Researcher: The target is an Fe-S oxidoreductase from Leucobacter.

Target sequence: MQLGTRWRVGQPPHASVPGALLPLIAAAERQHPEASAWTLTWLEGRPRCALDDLLLVTLDGTESLRASADAPDEDDDDWLS

Starting antibody Fv: VH: QVQLVQSGAEVKKPGSSVKVSCKASGGSIRKEIISWVRQAPGQGLEWMGWILQIAGFTNYAQKFQGRVIITADESSNTAYMELNSLKSEDTAVYYCAKESPVELSVPGPGWAWYIDIWGQGTMVTVSS VL: DIVLTQTPLSLPVSLGDQASISCRSSQSLVYNGSNNYLHWYLQKPGQSPKLLIYKVSNLASGVPDRFSGSGSGTDFTLKISRVEAEDLGVYFCSQSQRNPEFTFGAGTKLELK

Here is the predicted structure of the unmutated complex.
Amino acid sequence: MQLGTRWRVGQPPHASVPGALLPLIAAAERQHPEASAWTLTWLEGRPRCALDDLLLVTLDGTESLRASADAPDEDDDDWLS
Amino acid sequence: QVQLVQSGAEVKKPGSSVKVSCKASGGSIRKEIISWVRQAPGQGLEWMGWILQIAGFTNYAQKFQGRVIITADESSNTAYMELNSLKSEDTAVYYCAKESPVELSVPGPGWAWYIDIWGQGTMVTVSS
Amino acid sequence: DIVLTQTPLSLPVSLGDQASISCRSSQSLVYNGSNNYLHWYLQKPGQSPKLLIYKVSNLASGVPDRFSGSGSGTDFTLKISRVEAEDLGVYFCSQSQRNPEFTFGAGTKLELK
């Protein structure tokens, strides 16, 4: 497991973050205004930006990191589940 | 440049629902933030909610929570806003709009969003 | 919610006049010490609104340089150095800072005397 590169919400993403992720990172900060920090990791050459323990941003979109295990069944589309 | 074309005017009875469409051309709606804003006659603008389909994000203004449903269909490149349980005070022009973040190529603290491109508007009249 | 208060609500002018429109926010719009997410829109008669100025002072594409924006914190101003006929309509300020919600001012109608 590689150590991740981190930066705070509201600050410029680390220079190694691919530009293609920037629109999703901006939208994720809007979706989660109380989130605090990002962590960039790489899996098989693919970038993965985690927002706290809430959300993972990749080139394919976003993925929830926690809510489905604890969430009731609901049709609210605020989360990927 | 993206263009947004909305469905035509509608006249509705109180208690019914309306579903307004917003078709994009010149770009894909899937990767765009689409917001809905309404303007009652002689009044200001009121933001209703937004969708970003690729991310699975949808948010509604508190005033409309529970009555509004915003969706998008990437195969037809069209966004939709459905407003349920209509009242006479829901009479307004309804706009779909594309938002843009402030310059993503220049790193900066706290990116902002603004409404970049507006549809032509859809008049919805609710009368008994 | 953040309330934006515009003054005046109606601004009669002659072509060639300078015009000034004020927008006051109920809460500071400063983010990270310097950025203000206050925007200006123009709605011409019979048209949808269009972006004029974003982040206080940045002109949207195609907007002539006779338009300028200024301000910080709670007090913001849009100025037109020399009003032309195409500038007539309703001007709205808008904020996008404190939550996912946008709020708008009530509008200022720029109209001929």

Modeller: All structures and effects of sequence changes here are inferred from computed predictions, not measured.

Researcher: Numbering each chain sequentially, do heavy-chain I54T and E99Y damage binding?

Modeller: They do; predicted binding suffers badly. In the starting design, CDR-H3 E99 forms a salt bridge with target R30, while CDR-H2 I54 grazes target L24 and D60 through T62. Tyrosine lacks the charge for that bridge, a plausible cause, but the candidate cannot be placed reliably, so its contacts are unknown.

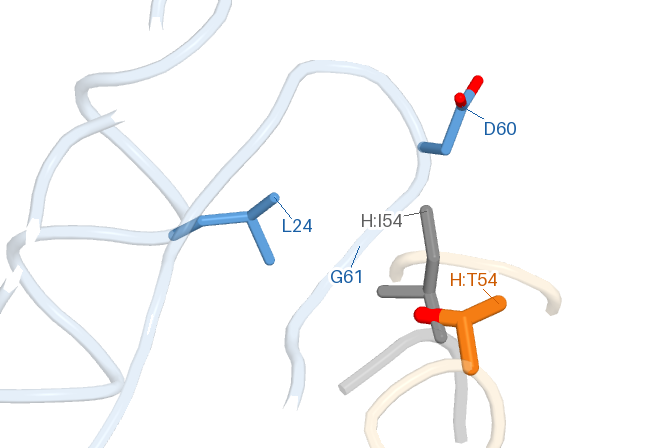
Heavy-chain I54T laid onto the earlier pose near target L24, D60 and G61, with the old side chain gray, the new orange and target residues blue. Throughout, dashed lines are the polar contacts of just the one model drawn; the text counts only contacts that most of the models share.

Researcher: How does affinity change with heavy-chain F57L and G108L?

Modeller: Predicted affinity falls sharply. The incumbent's F57, in CDR-H2, rests against target helix residues A27, A28 and Q31 and strand residue L55; its G108 skims target P12. Leucine may cover less surface than the ring, or crowd the glycine's site, but no dependable pose shows which.

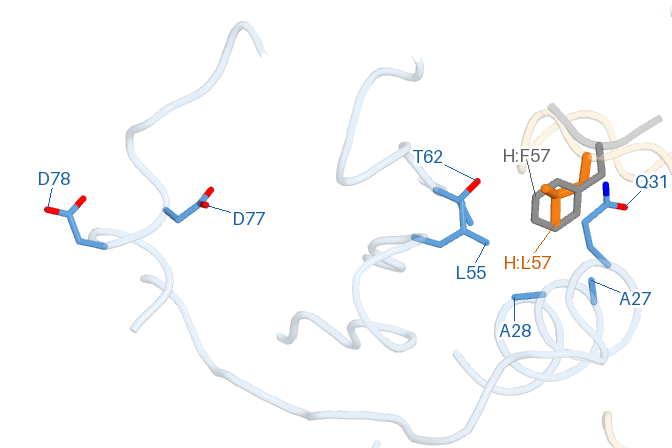
Heavy-chain F57L near target A27, A28, Q31 and L55.

Researcher: What do heavy-chain E103F and light-chain Y31K mean for target engagement?

Modeller: Stronger engagement is predicted, and this candidate becomes the incumbent. In CDR-H3, E103 has no lasting partner, whereas phenylalanine lies against target loop residues Q11, P12 and P13. Aromatic rings stack well on prolines, which may explain the gain, though neither replacement is tested alone. Heavy-chain P101 also gains target A26, while heavy-chain L104 loses target P23. Light-chain position 31 stops brushing target G10, and light-chain N32 loses its hydrogen bond there.

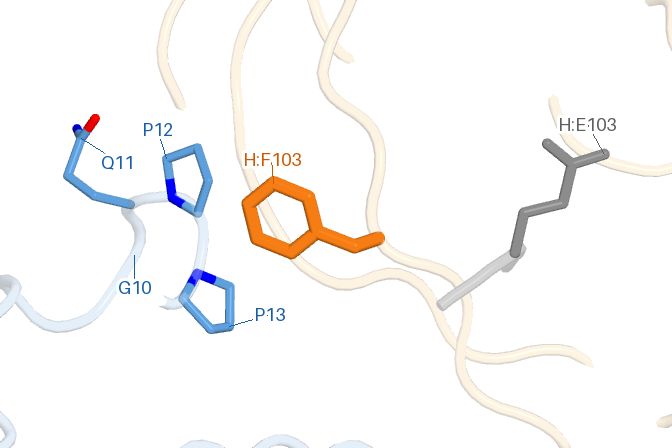
Heavy-chain E103F beside target G10 through P13, with the old binder laid onto the new pose.

Researcher: With heavy-chain F57S and F103Y, is binding tighter or looser than the incumbent's?

Modeller: Far looser, by prediction, with no trustworthy pose. Serine removes the ring that covers the target helix, while tyrosine only adds a hydroxyl to the ring on the target's proline loop. That makes F57S the likelier culprit.

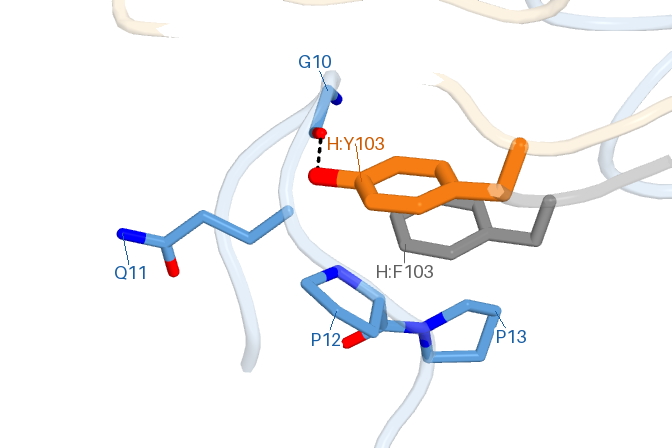
Heavy-chain F103Y beside target G10 through P13.

Researcher: Do heavy-chain F57Y and A112I harm binding?

Modeller: They don't; predicted binding improves, and both carry forward. Tyrosine keeps a ring against target A27, A28 and Q31, though it loses target L55, and heavy-chain A55 loses its backbone hydrogen bond to target T62. Heavy-chain position 112 has no consistent contact before or after. The contacts do not explain this gain.

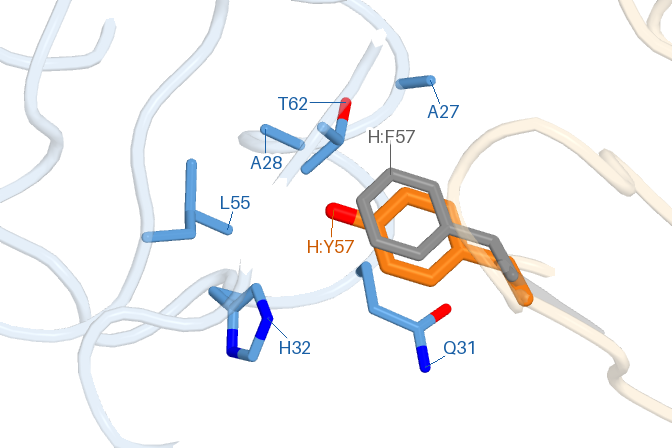
Heavy-chain F57Y near target A27, A28, Q31, L55 and T62.

Researcher: Describe the change in affinity from heavy-chain R30K and E99Q.

Modeller: Predicted affinity drops steeply, and the pose changes. Heavy-chain position 30 loses its faint contact with target D60, and Q99 loses the salt bridge to the target's own R30. Glutamine is about glutamate's size but neutral, suggesting that charge matters here, although the lysine may contribute.

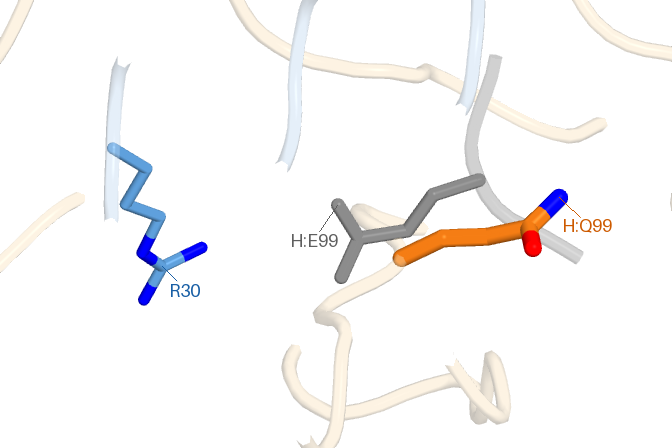
Heavy-chain E99Q with target R30.

Researcher: Predict the consequence of heavy-chain N59D and light-chain N99S for engagement.

Modeller: Engagement is expected to strengthen, so both are kept. In CDR-L3, N99 leans on target R30, whereas the smaller serine hydrogen-bonds to it. Heavy-chain position 59 gives up its hydrogen bond to target Q31 for a glancing contact. Meanwhile, heavy-chain W50 gains target A27, and heavy-chain W111 hydrogen-bonds to target E29. A closer fit around the helix may outweigh the lost bond.

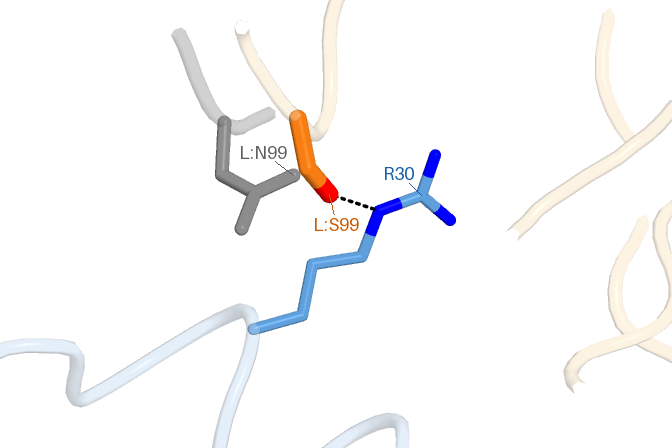
Light-chain N99S with target R30.

Researcher: Does a candidate with heavy-chain L52F and Y57F plus light-chain S96D bind more tightly or more loosely?

Modeller: More tightly in the prediction, making it the incumbent. In CDR-H2, L52 only skims target L24 and A27; the broader phenylalanine settles against both and P23, apparently suiting this nonpolar stretch of helix. Heavy-chain F57 regains target L55, the bond from heavy-chain A55 to target T62 returns, and heavy-chain R30 hydrogen-bonds to target D60's backbone. Light-chain position 96 has no regular partner either way. The credit cannot be divided among the replacements.

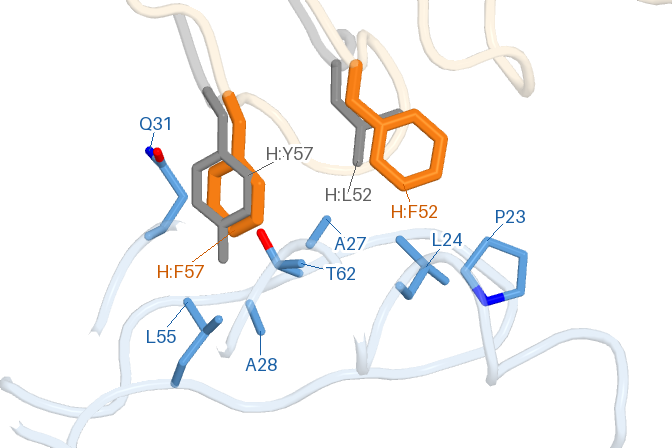
Heavy-chain Y57F and L52F near target P23, L24, A27, A28, Q31 and L55.

Researcher: Do heavy-chain D59N and light-chain P100S damage binding?

Modeller: They don't; predicted binding is about level, and the incumbent stays. Either residue at heavy-chain 59 merely grazes target Q31. In CDR-L3, serine loses proline's packing against target R30 but keeps the backbone hydrogen bond to it. That loss seems tolerable, as does heavy-chain W50's loss of target Q31.

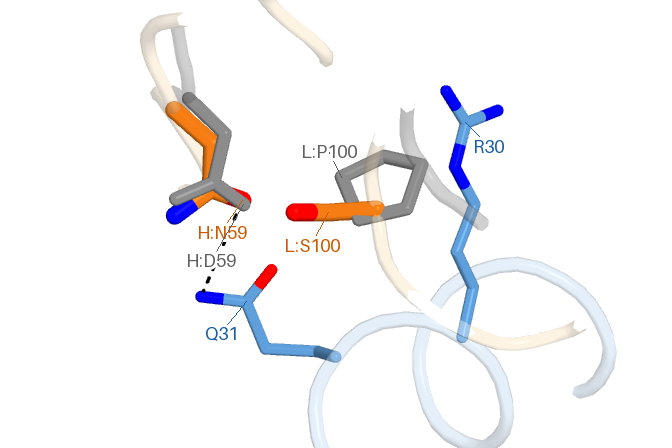
Light-chain P100S and heavy-chain D59N with target R30 and Q31.

Researcher: What happens to affinity with heavy-chain A55M and F103Y plus light-chain F102G?

Modeller: Predicted affinity falls. Heavy-chain M55 trades alanine's backbone bond to target T62 for packing against target L24, A28 and T62. Heavy-chain Y103 keeps its loop contacts and adds a hydrogen bond to target G10's backbone. Target R30 loses both its faint contact with light-chain F102 and its packing with light-chain P100. The added contacts apparently do not repay the losses.

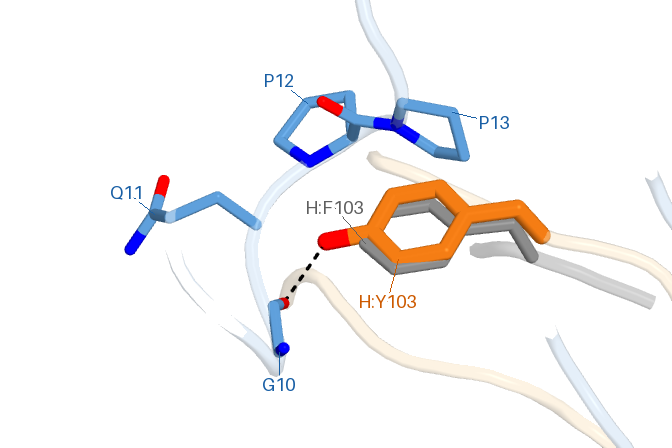
Heavy-chain F103Y beside target G10, Q11, P12 and P13.

Researcher: How would heavy-chain E99P and G110N affect engagement?

Modeller: Much weaker engagement is predicted. Proline cannot form the salt bridge to target R30, which also loses its packing with heavy-chain W50 and light-chain P100. Heavy-chain position 110 brushes target G10 either way, so the disrupted arginine site is the more likely cause.

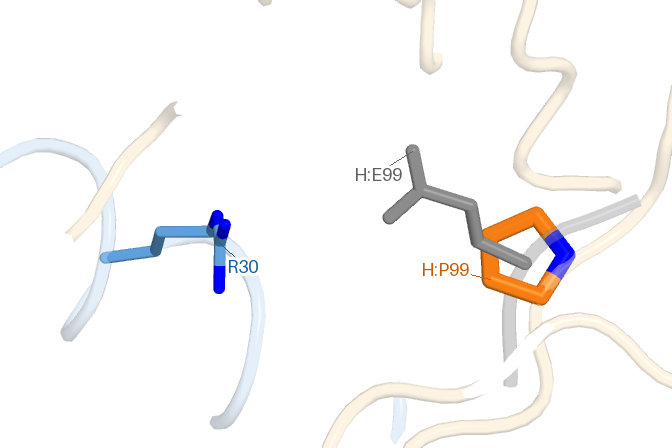
Heavy-chain E99P with target R30.

Researcher: Is binding tighter or looser with heavy-chain I54S and light-chain P100L?

Modeller: Looser, as modelled. Heavy-chain I54 sits against target D60, while the small serine only skims that region. Light-chain L100 still lies against target R30 but lacks the backbone hydrogen bond. Since serine at that position keeps the bond and is tolerated, the bond may matter more than the packing, though I54S clouds the comparison.

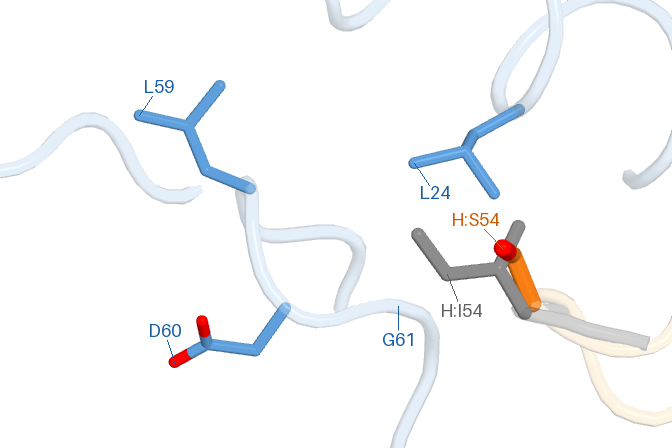
Heavy-chain I54S near target L24, L59, D60 and G61.

Researcher: Assess whether heavy-chain A55T, F57M and E99W damage binding.

Modeller: They do; predicted binding suffers severely, and the pose shifts. Threonine loses the bond to target T62 and just reaches target L24. Methionine leaves the helix for target L80, and tryptophan meets target W79 in place of the R30 salt bridge. Heavy-chain W50 also moves from the helix to target W79. These new hydrophobic contacts seem a poor substitute for the ring and charge pair.

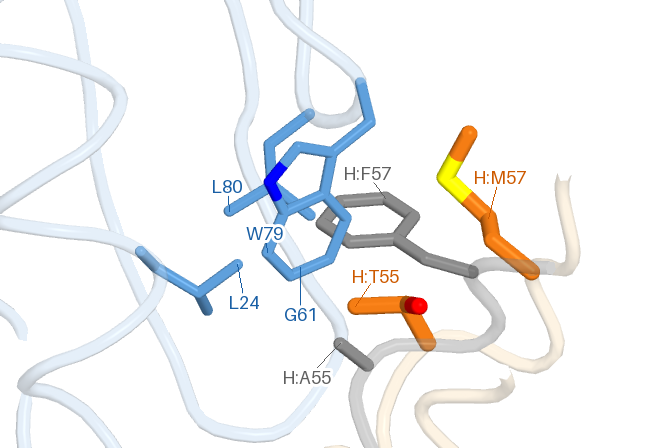
Heavy-chain F57M and A55T near target L24, G61, W79 and L80, with the old binder laid onto the new pose.

Researcher: How does affinity respond to heavy-chain F57A and G110P?

Modeller: Predicted affinity falls a long way. Of the ring's partners, alanine retains only target Q31. Where glycine grazes target G10, proline presses against G10, Q11 and P12, perhaps displacing heavy-chain F103, which loses target G10 and Q11. Either replacement could be costly.

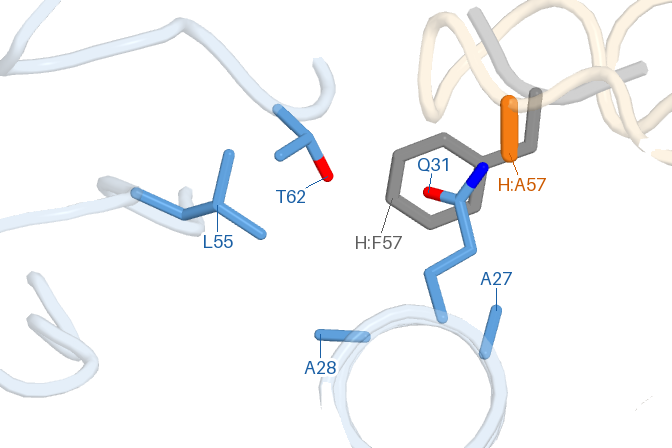
Heavy-chain F57A near target A27, A28, Q31, L55 and T62.

Researcher: What follows for engagement from heavy-chain F52L and G110L?

Modeller: Far weaker engagement is expected. Heavy-chain L52 loses target P23 and L24 and scarcely reaches A27, and heavy-chain R30 loses its bond to target D60. Heavy-chain L110, like glycine, only brushes target G10. This fits a need for the larger ring, although replacing a flexible glycine could also strain CDR-H3.

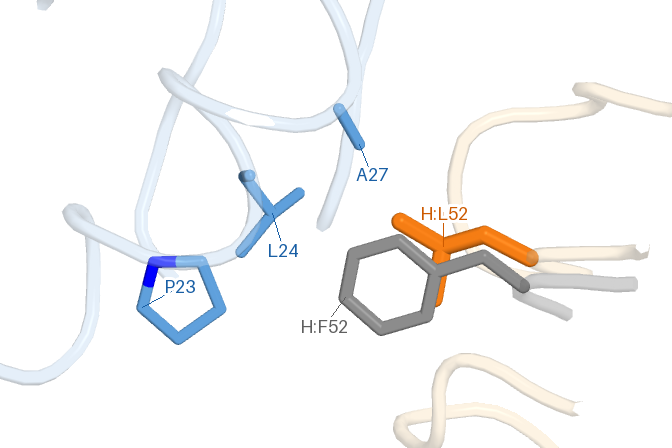
Heavy-chain F52L near target P23, L24 and A27.

Researcher: Which design is best overall?

Modeller: The incumbent, carrying heavy-chain L52F, N59D, E103F and A112I with light-chain Y31K, S96D and N99S. It is predicted to bind far better than the start, with a confidently modelled interface.

Final sequence: VH: QVQLVQSGAEVKKPGSSVKVSCKASGGSIRKEIISWVRQAPGQGLEWMGWIFQIAGFTDYAQKFQGRVIITADESSNTAYMELNSLKSEDTAVYYCAKESPVFLSVPGPGWIWYIDIWGQGTMVTVSS VL: DIVLTQTPLSLPVSLGDQASISCRSSQSLVKNGSNNYLHWYLQKPGQSPKLLIYKVSNLASGVPDRFSGSGSGTDFTLKISRVEAEDLGVYFCSQDQRSPEFTFGAGTKLELK

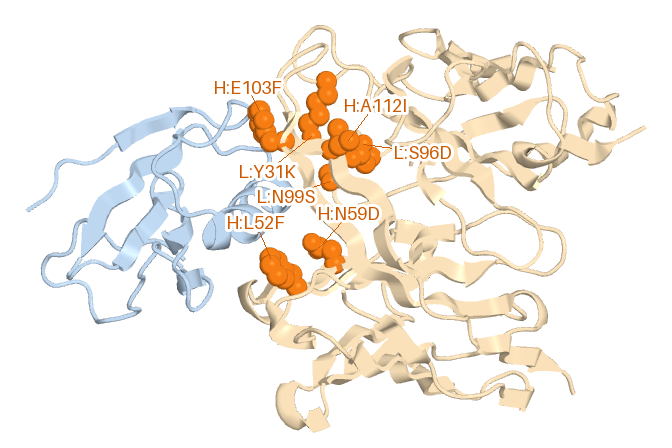
The whole final complex, with the target pale blue, the binder pale orange and side chains that differ from the start as orange spheres.

Researcher: What does this target want from a binder?

Modeller: The predictions favor enclosing target R30, with negatively charged glutamate at heavy-chain 99, tryptophans at heavy-chain 50 and 113, a small serine at light-chain 99, and a backbone hydrogen bond from light-chain 100, which proline or serine preserves. They also favor heavy-chain aromatic rings along the target's helix and proline loop: F52 on target P23, L24 and A27; phenylalanine or tyrosine at 57 on target A27, A28 and Q31; F103 on target G10 through P13; and W111 spanning loop and helix. Heavy-chain R30, I54 and A55 hold the edge at target D60 and T62.

Because replacements always come in combination, individual effects remain inferences. The clearest things to avoid are losing the charge at heavy-chain 99 and losing the ring at heavy-chain 57. Less certainly, the predictions disfavor leucine at light-chain 100, small polar residues at heavy-chain 54, and anything larger in place of heavy-chain A55 or G110.